Designing an antibody against phosphoribosyl-ATP pyrophosphatase

The surface this antibody covers runs from the target's N-terminus along its first helix, through an acidic loop, and onto neighbouring helices that expose a glutamine, a tyrosine and a tryptophan. The target is phosphoribosyl-ATP pyrophosphatase from Actinomycetota, and the binder is an Fv, a pair of heavy-chain and light-chain variable domains. None of these binders has been made or tested; every structure and binding effect is a prediction.

Target sequence: MTFEELYNLLEQKKLANPDESNSAMYLALGSSAIGKKVLEEAAESWMAAEFESKENTCAEIAQLLYWTALLAVSANISLEELQNEL

Starting design: VH: EVQLVESGGGLVQPGGSLRLSCAASGFTLGFRSLTWVRQAPGKGLEWVSVIQSGGSTYYADSVKGRFTISRHNSKNTLFLQMNSLRAEDTAVYYCARLSTEGLKIVWGQGTTVTVSS VL: DIQMTQSPSSLSASVGDRVTITCRASQSVYLFLNWYQQKPGKAPKLLIFAANNLHTGAPSRFSGSGSGTDFTLTISSLQPEDFATYYCQQLFNESAPTFGQGTKLEIK

Numbering is sequential along each chain and follows no antibody scheme. Binder residues are marked heavy-chain or light-chain, and the residues they contact belong to the target. Each round mutates the working design, the best so far, and is compared with it.

Round 1. The mutations are heavy-chain L34M + heavy-chain L103I + light-chain A96P. Only heavy-chain L103, in CDR-H3, has steady contacts, lying against target M1 and L9. Under these mutations, predicted affinity goes down sharply. No reliable pose emerges. Isoleucine branches closer to the backbone and may fit this hydrophobic patch poorly, though proline could also distort CDR-L3.

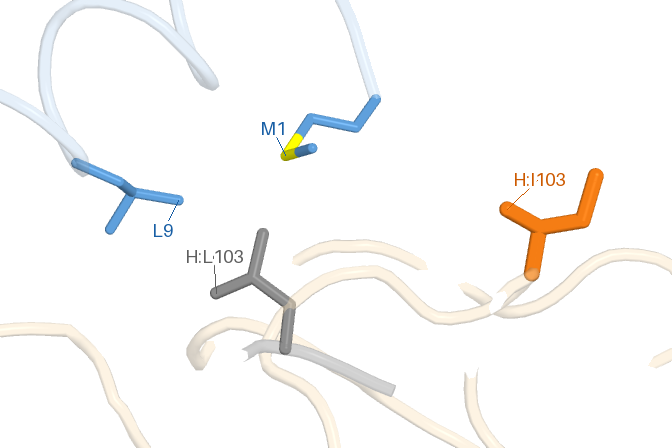
Heavy-chain L103I beside target M1 and L9, with the old side chain gray, the new one orange and target residues blue. Here and below, any dashes link polar atoms that lie close in one sampled model; the discussion ignores those that don't recur across predictions.

Round 2. Next comes heavy-chain T100S + heavy-chain E101S + light-chain F32L. Heavy-chain T100 hydrogen-bonds to target Q63 and rests on Y66 and W67, heavy-chain E101 leans on Y66, and light-chain F32 covers L9 and K13. What this variant does to predicted binding is reduce it greatly. Its placement is uncertain. All three side chains shrink, so lost packing is plausible, but no single mutation can be blamed.

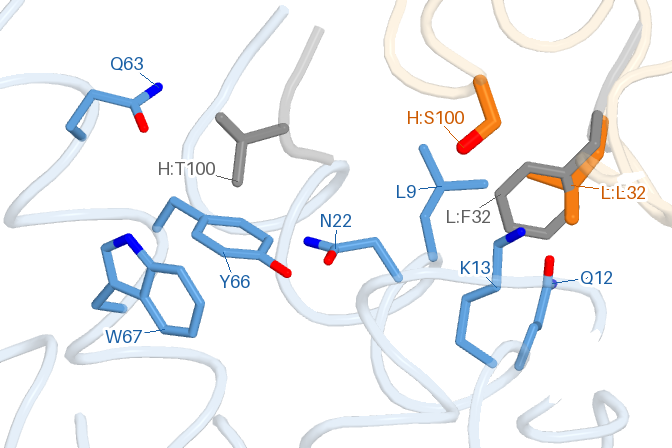
Heavy-chain T100S + light-chain F32L, with target L9, K13, Q63, Y66 and W67.

Round 3. In heavy-chain G30R + light-chain Y30N, the glycine has no steady contact, while the CDR-L1 tyrosine lies against target Q12 and L15. Judged against the working design, the pair confers much weaker predicted binding. No dependable pose is available to explain why. Replacing glycine can strain a loop, so even a position without contacts may matter.

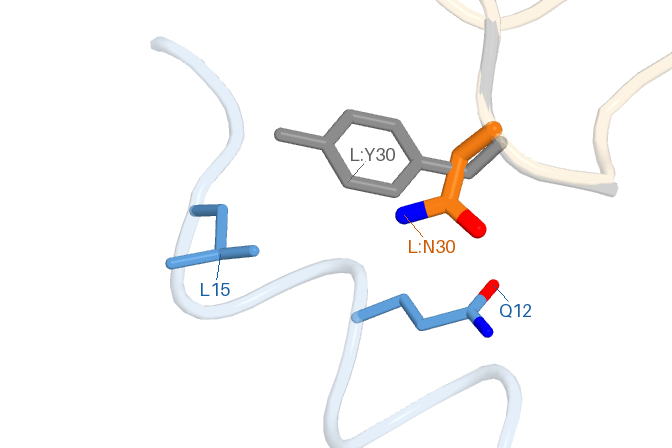
Light-chain Y30N near target Q12 and L15.

Round 4. The pair is light-chain Y30N + F92Y. The tyrosine covers target Q12 and L15; the CDR-L3 phenylalanine touches A16 and hydrogen-bonds through its backbone to K13. The combination appears highly detrimental to predicted binding. The pose shifts, and neither new residue holds a steady contact. Heavy-chain Q52 and Y58 lose their bonds to the D19 backbone, and heavy-chain T100 leaves W67, suggesting that the disturbance spreads across the interface.

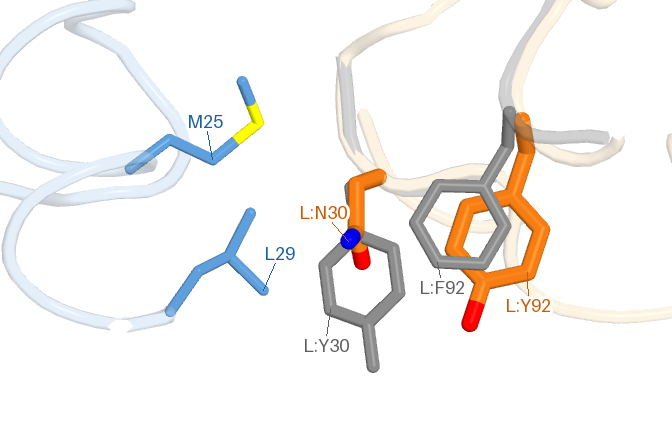
Light-chain F92Y + Y30N, with target M25 and L29.

Round 5. Light-chain L31D + F32L + F92K alters a leucine on target L9, a ring on L9 and K13, and a ring on A16. With these mutations, the binder likely ranks far below the working design. The model finds no convincing pose. Aspartate beside hydrophobic L9 and lysine near positive K13 are both plausible mismatches.

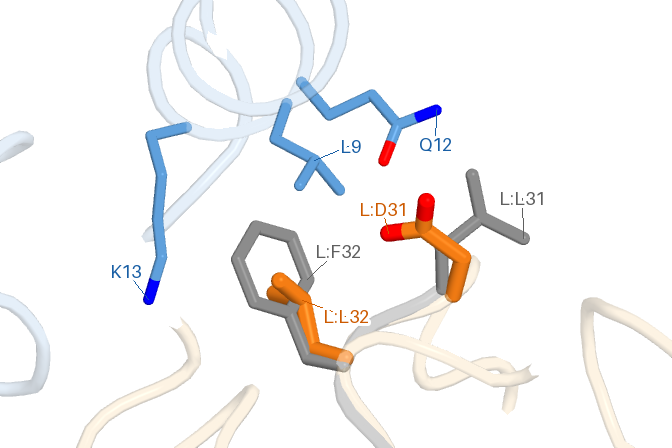
Light-chain F32L + L31D beside target L9, Q12 and K13.

Round 6. This round makes heavy-chain Y58L + heavy-chain T100K + light-chain N93S. The original residues hydrogen-bond to the target's D19 backbone, Q63 and E20, respectively. Engineered into the working design, the mutations greatly loosen predicted binding. The pose is unresolved. Leucine lacks tyrosine's hydroxyl, and lysine may be too long for the threonine's place against Y66 and W67.

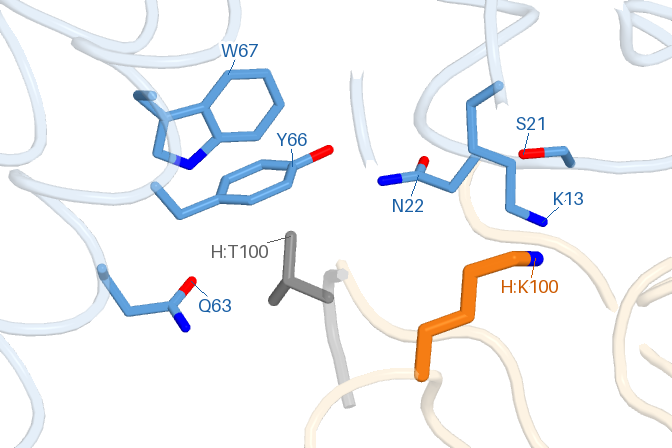
Heavy-chain T100K with target N22, Q63, Y66 and W67.

Round 7. Heavy-chain L103T + light-chain Y30N replaces the leucine on target M1 and L9 and the tyrosine on Q12 and L15. Under this pair, predicted affinity falls steeply. No trustworthy pose results. Threonine probably covers the hydrophobic patch poorly. Light-chain Y30N has now appeared in three setbacks, but always with another mutation, so its own effect is unknown.

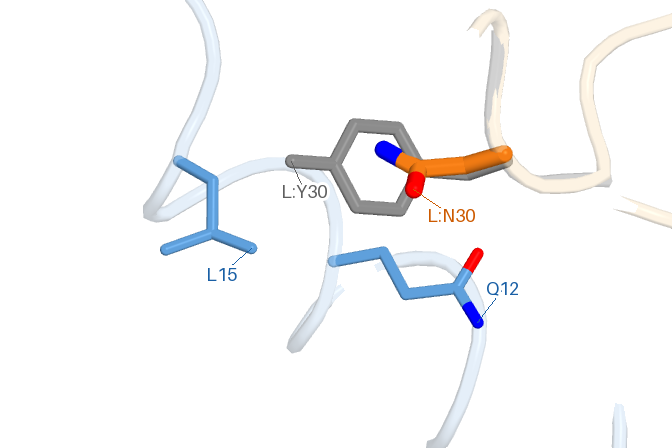
Light-chain Y30N alongside target Q12 and L15.

Round 8. The mutations are heavy-chain L34M + heavy-chain E101D + light-chain F92Y. The leucine has no steady contact, the glutamate rests on target Y66, and the phenylalanine meets K13 and A16. What this variant does to predicted binding is improve it, and it becomes the working design with all three mutations. Heavy-chain D101 stays on Y66, heavy-chain M34 makes no steady contact, and light-chain Y92 only grazes K13, A16 and E20. Light-chain Y30 loses L15, and light-chain E94 loses its hydrogen bond to S21. These contacts do not explain the gain.

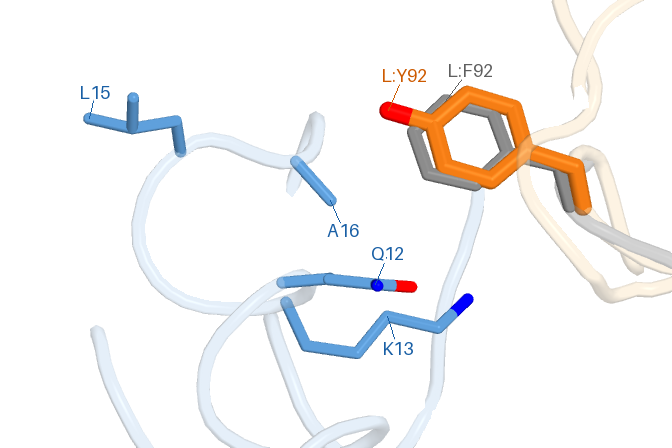
Light-chain F92Y with target Q12, K13, L15 and A16.

Round 9. Next is heavy-chain T100V + light-chain F32W + light-chain N93D. The threonine now bonds to target N22 through its backbone, besides contacting Q63, Y66 and W67. The phenylalanine covers L9 and K13, and the asparagine touches E20. Judged against the working design, the set confers greatly diminished predicted binding. No pose is reliable. Valine removes a hydroxyl, tryptophan adds bulk, and aspartate may repel E20; any could contribute.

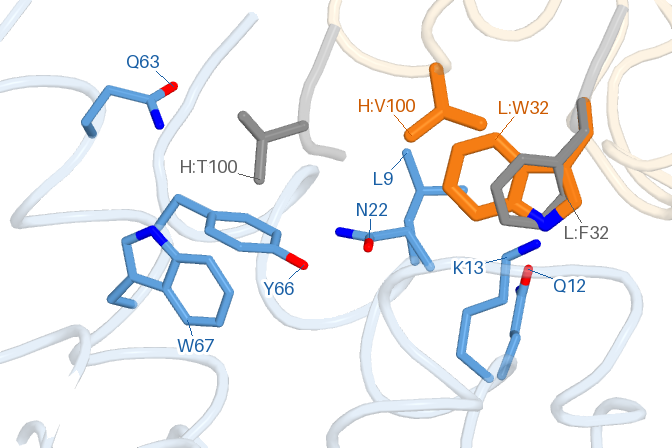
Light-chain F32W + heavy-chain T100V, with target L9, K13, Q63, Y66 and W67.

Round 10. Heavy-chain T100S + heavy-chain L103P + light-chain N53R changes the threonine at target N22, Q63, Y66 and W67, the leucine on M1 and L9, and a CDR-L2 asparagine on M1. The set appears detrimental to predicted binding. In a different pose, the serine only brushes Y26 and K37, while the proline and arginine make no steady contact. Losing two partners of M1 may release that end of the interface.

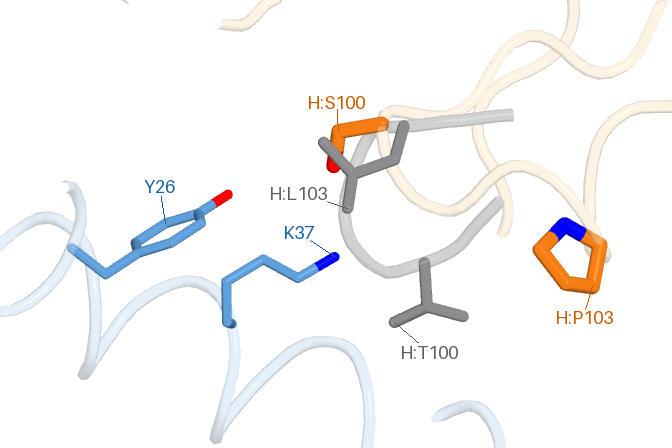
Heavy-chain T100S + L103P, with target Y26 and K37.

Round 11. In heavy-chain T100V + light-chain Y30W, the threonine starts out bonded to target N22 and Q63, and the tyrosine lies on Q12. With this pair, the binder likely ranks far below the working design. Its placement is uncertain. Valine matches threonine's shape but has no side-chain hydrogen bond to offer Q63, a possible cause, although tryptophan may also crowd Q12.

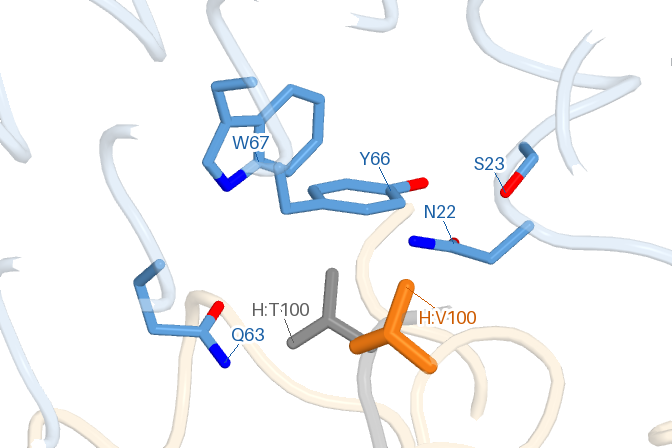
Heavy-chain T100V with target N22, S23, Q63, Y66 and W67.

Round 12. Heavy-chain L103F + light-chain Y30G + light-chain L31Y replaces residues touching target M1 and L9, Q12, and L9, respectively. Engineered into the working design, these mutations loosen predicted binding severely. No credible pose emerges. Two rings may overfill the space around L9, while glycine leaves no side chain to meet Q12.

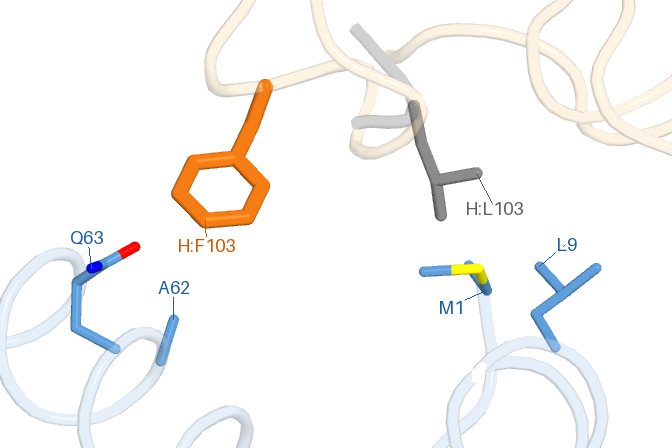
Heavy-chain L103F with target M1, L9, A62 and Q63.

Round 13. Heavy-chain D101E + light-chain Y92S changes the aspartate on target Y66 and the tyrosine that grazes K13, A16 and E20. Under this pair, predicted affinity drops sharply. The binder sits differently: the glutamate forms a salt bridge with K37 but approaches like-charged E41, and the serine has no steady contact. Because the starting design accommodates this glutamate, losing the light-chain ring is a reasonable, though unproven, suspect.

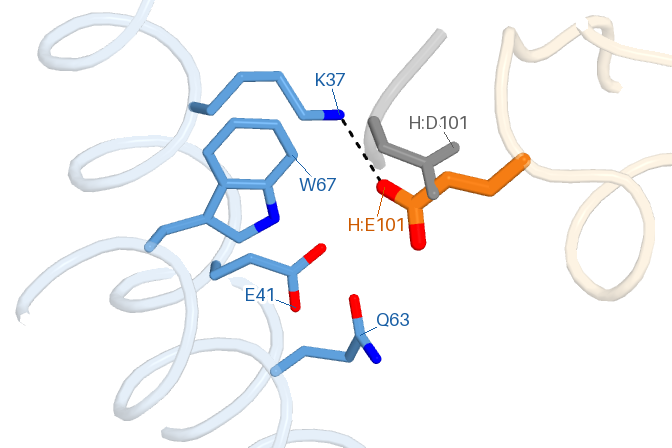
Heavy-chain D101E with target K37, E41, Q63 and W67.

Round 14. In heavy-chain R32K + light-chain L31F, the arginine makes only glancing contact with target Q63, and the leucine rests on L9. What this variant does to predicted binding is reduce it greatly. The pose is unresolved. As in round 12, a ring may fit badly against L9, though the lysine's part cannot be separated.

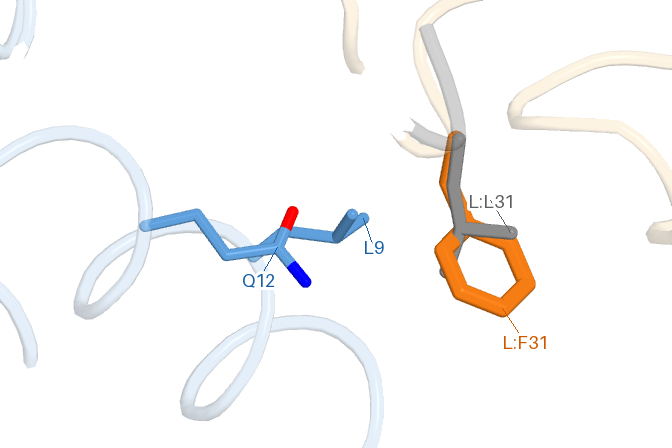
Light-chain L31F beside target L9 and Q12.

Round 15. Heavy-chain F31N + D101P replaces a phenylalanine without steady contacts and the aspartate on target Y66. Judged against the working design, the pair confers far weaker predicted binding. The asparagine bonds to E40, the proline still touches Y66, and heavy-chain R32 settles against Q63. However, heavy-chain T100 loses its bonds to N22 and Q63 and its contact with W67. Proline may constrain CDR-H3 at its neighbour's expense.

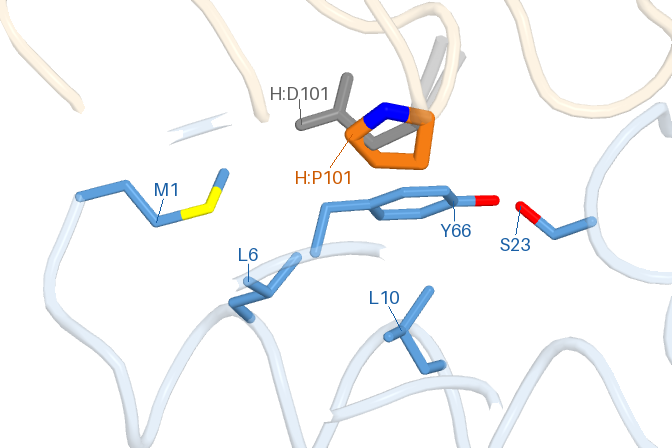
Heavy-chain D101P with target M1, L6, L10, S23 and Y66.

Round 16. The set is heavy-chain D101F + light-chain L91I + light-chain E94K. The aspartate touches target Y66, and the leucine skims K13. The glutamate forms a salt bridge with K13, rests on S21 and hydrogen-bonds to the backbones of E20 and N22. These mutations appear highly detrimental to predicted binding. No dependable pose is found. Charge reversal beside K13 is a likely contributor, turning attraction into repulsion.

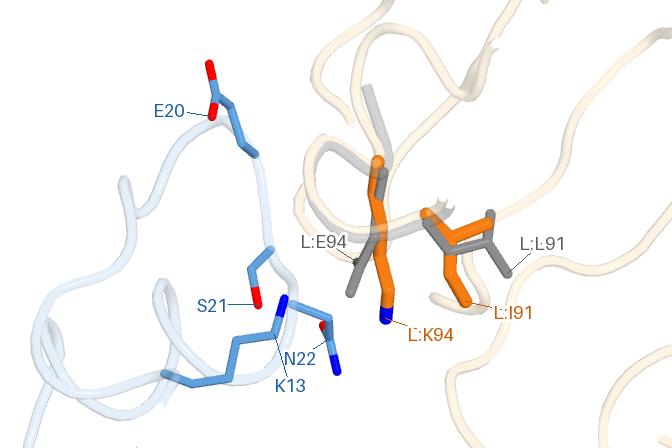
Light-chain E94K + L91I, with target K13, E20, S21 and N22.

Round 17. Heavy-chain T100D + light-chain F32A + light-chain E94S alters the threonine bonded to target N22 and Q63, the ring over L9 and K13, and K13's salt-bridge partner. With these mutations, the binder likely ranks far below the working design. The model cannot place it reliably. K13 stands to lose both packing and charge pairing, and aspartate may be costly to bury against Y66 and W67.

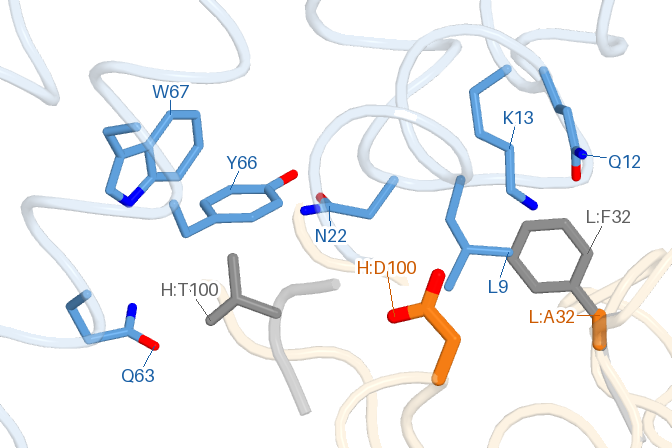
Heavy-chain T100D + light-chain F32A, with target L9, K13, Q63, Y66 and W67.

Round 18. Heavy-chain T100S + light-chain Y30N changes the threonine at target N22, Q63, Y66 and W67 and the tyrosine on Q12. Engineered into the working design, the pair tightens predicted binding, and both mutations are kept. Serine retains the threonine's contacts and adds a backbone hydrogen bond to Y66, while asparagine hydrogen-bonds to Q12. Heavy-chain Q52 gains a bond to the P18 backbone and contact with M25, and light-chain E94 now also lies against E20. Smaller polar side chains may allow a closer fit. Both mutations appeared in earlier setbacks, so their value probably depends on the accompanying residues.

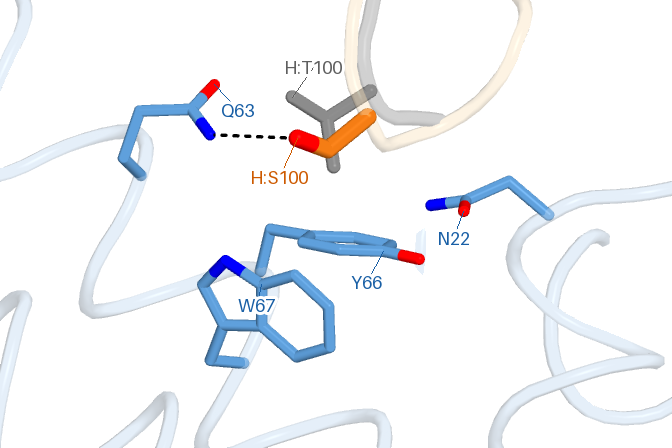
Heavy-chain T100S with target N22, Q63, Y66 and W67.

The best design overall carries heavy-chain L34M + T100S + E101D and light-chain Y30N + F92Y. It is predicted to bind far better than the starting design, and its interface is modelled with confidence.

Final design: VH: EVQLVESGGGLVQPGGSLRLSCAASGFTLGFRSMTWVRQAPGKGLEWVSVIQSGGSTYYADSVKGRFTISRHNSKNTLFLQMNSLRAEDTAVYYCARLSSDGLKIVWGQGTTVTVSS VL: DIQMTQSPSSLSASVGDRVTITCRASQSVNLFLNWYQQKPGKAPKLLIFAANNLHTGAPSRFSGSGSGTDFTLTISSLQPEDFATYYCQQLYNESAPTFGQGTKLEIK

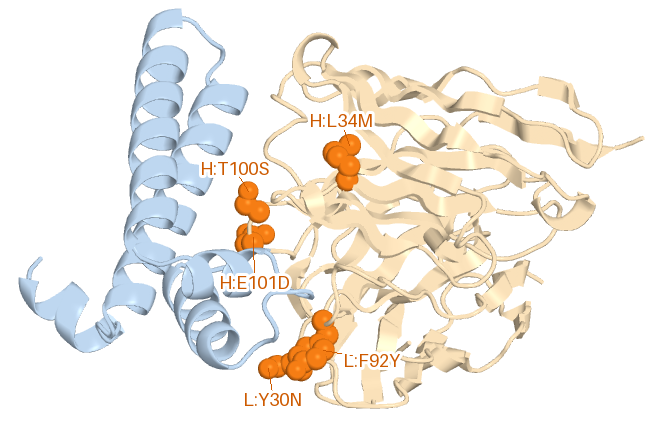
The whole final complex, with the target pale blue, the binder pale orange and side chains that differ from the start as orange spheres.

What does this target want? On its N-terminal stretch, the predictions favor hydrophobic cover: heavy-chain L103 and light-chain F49 on M1, helped by light-chain N53, and light-chain L31 and F32 on L9. They favor a negative charge at light-chain 94 for target K13, and accept a hydrogen-bonding asparagine at light-chain 30 for Q12. The target's stretch from P18 to N22 takes hydrogen bonds, many to its backbone, from heavy-chain Q52, S53 and Y58 and light-chain N93, E94 and S95. At target Q63, Y66 and W67, the favored arrangement is a small hydroxyl-bearing residue at heavy-chain 100 beside aspartate at 101.

The predictions argue against resizing or adding charge to the residues around target L9, removing the salt bridge to K13, placing valine or a charge at heavy-chain 100, putting proline at heavy-chain 101 or 103, and losing the ring at light-chain 92. Every round changes several residues, so these preferences are inferences from combinations.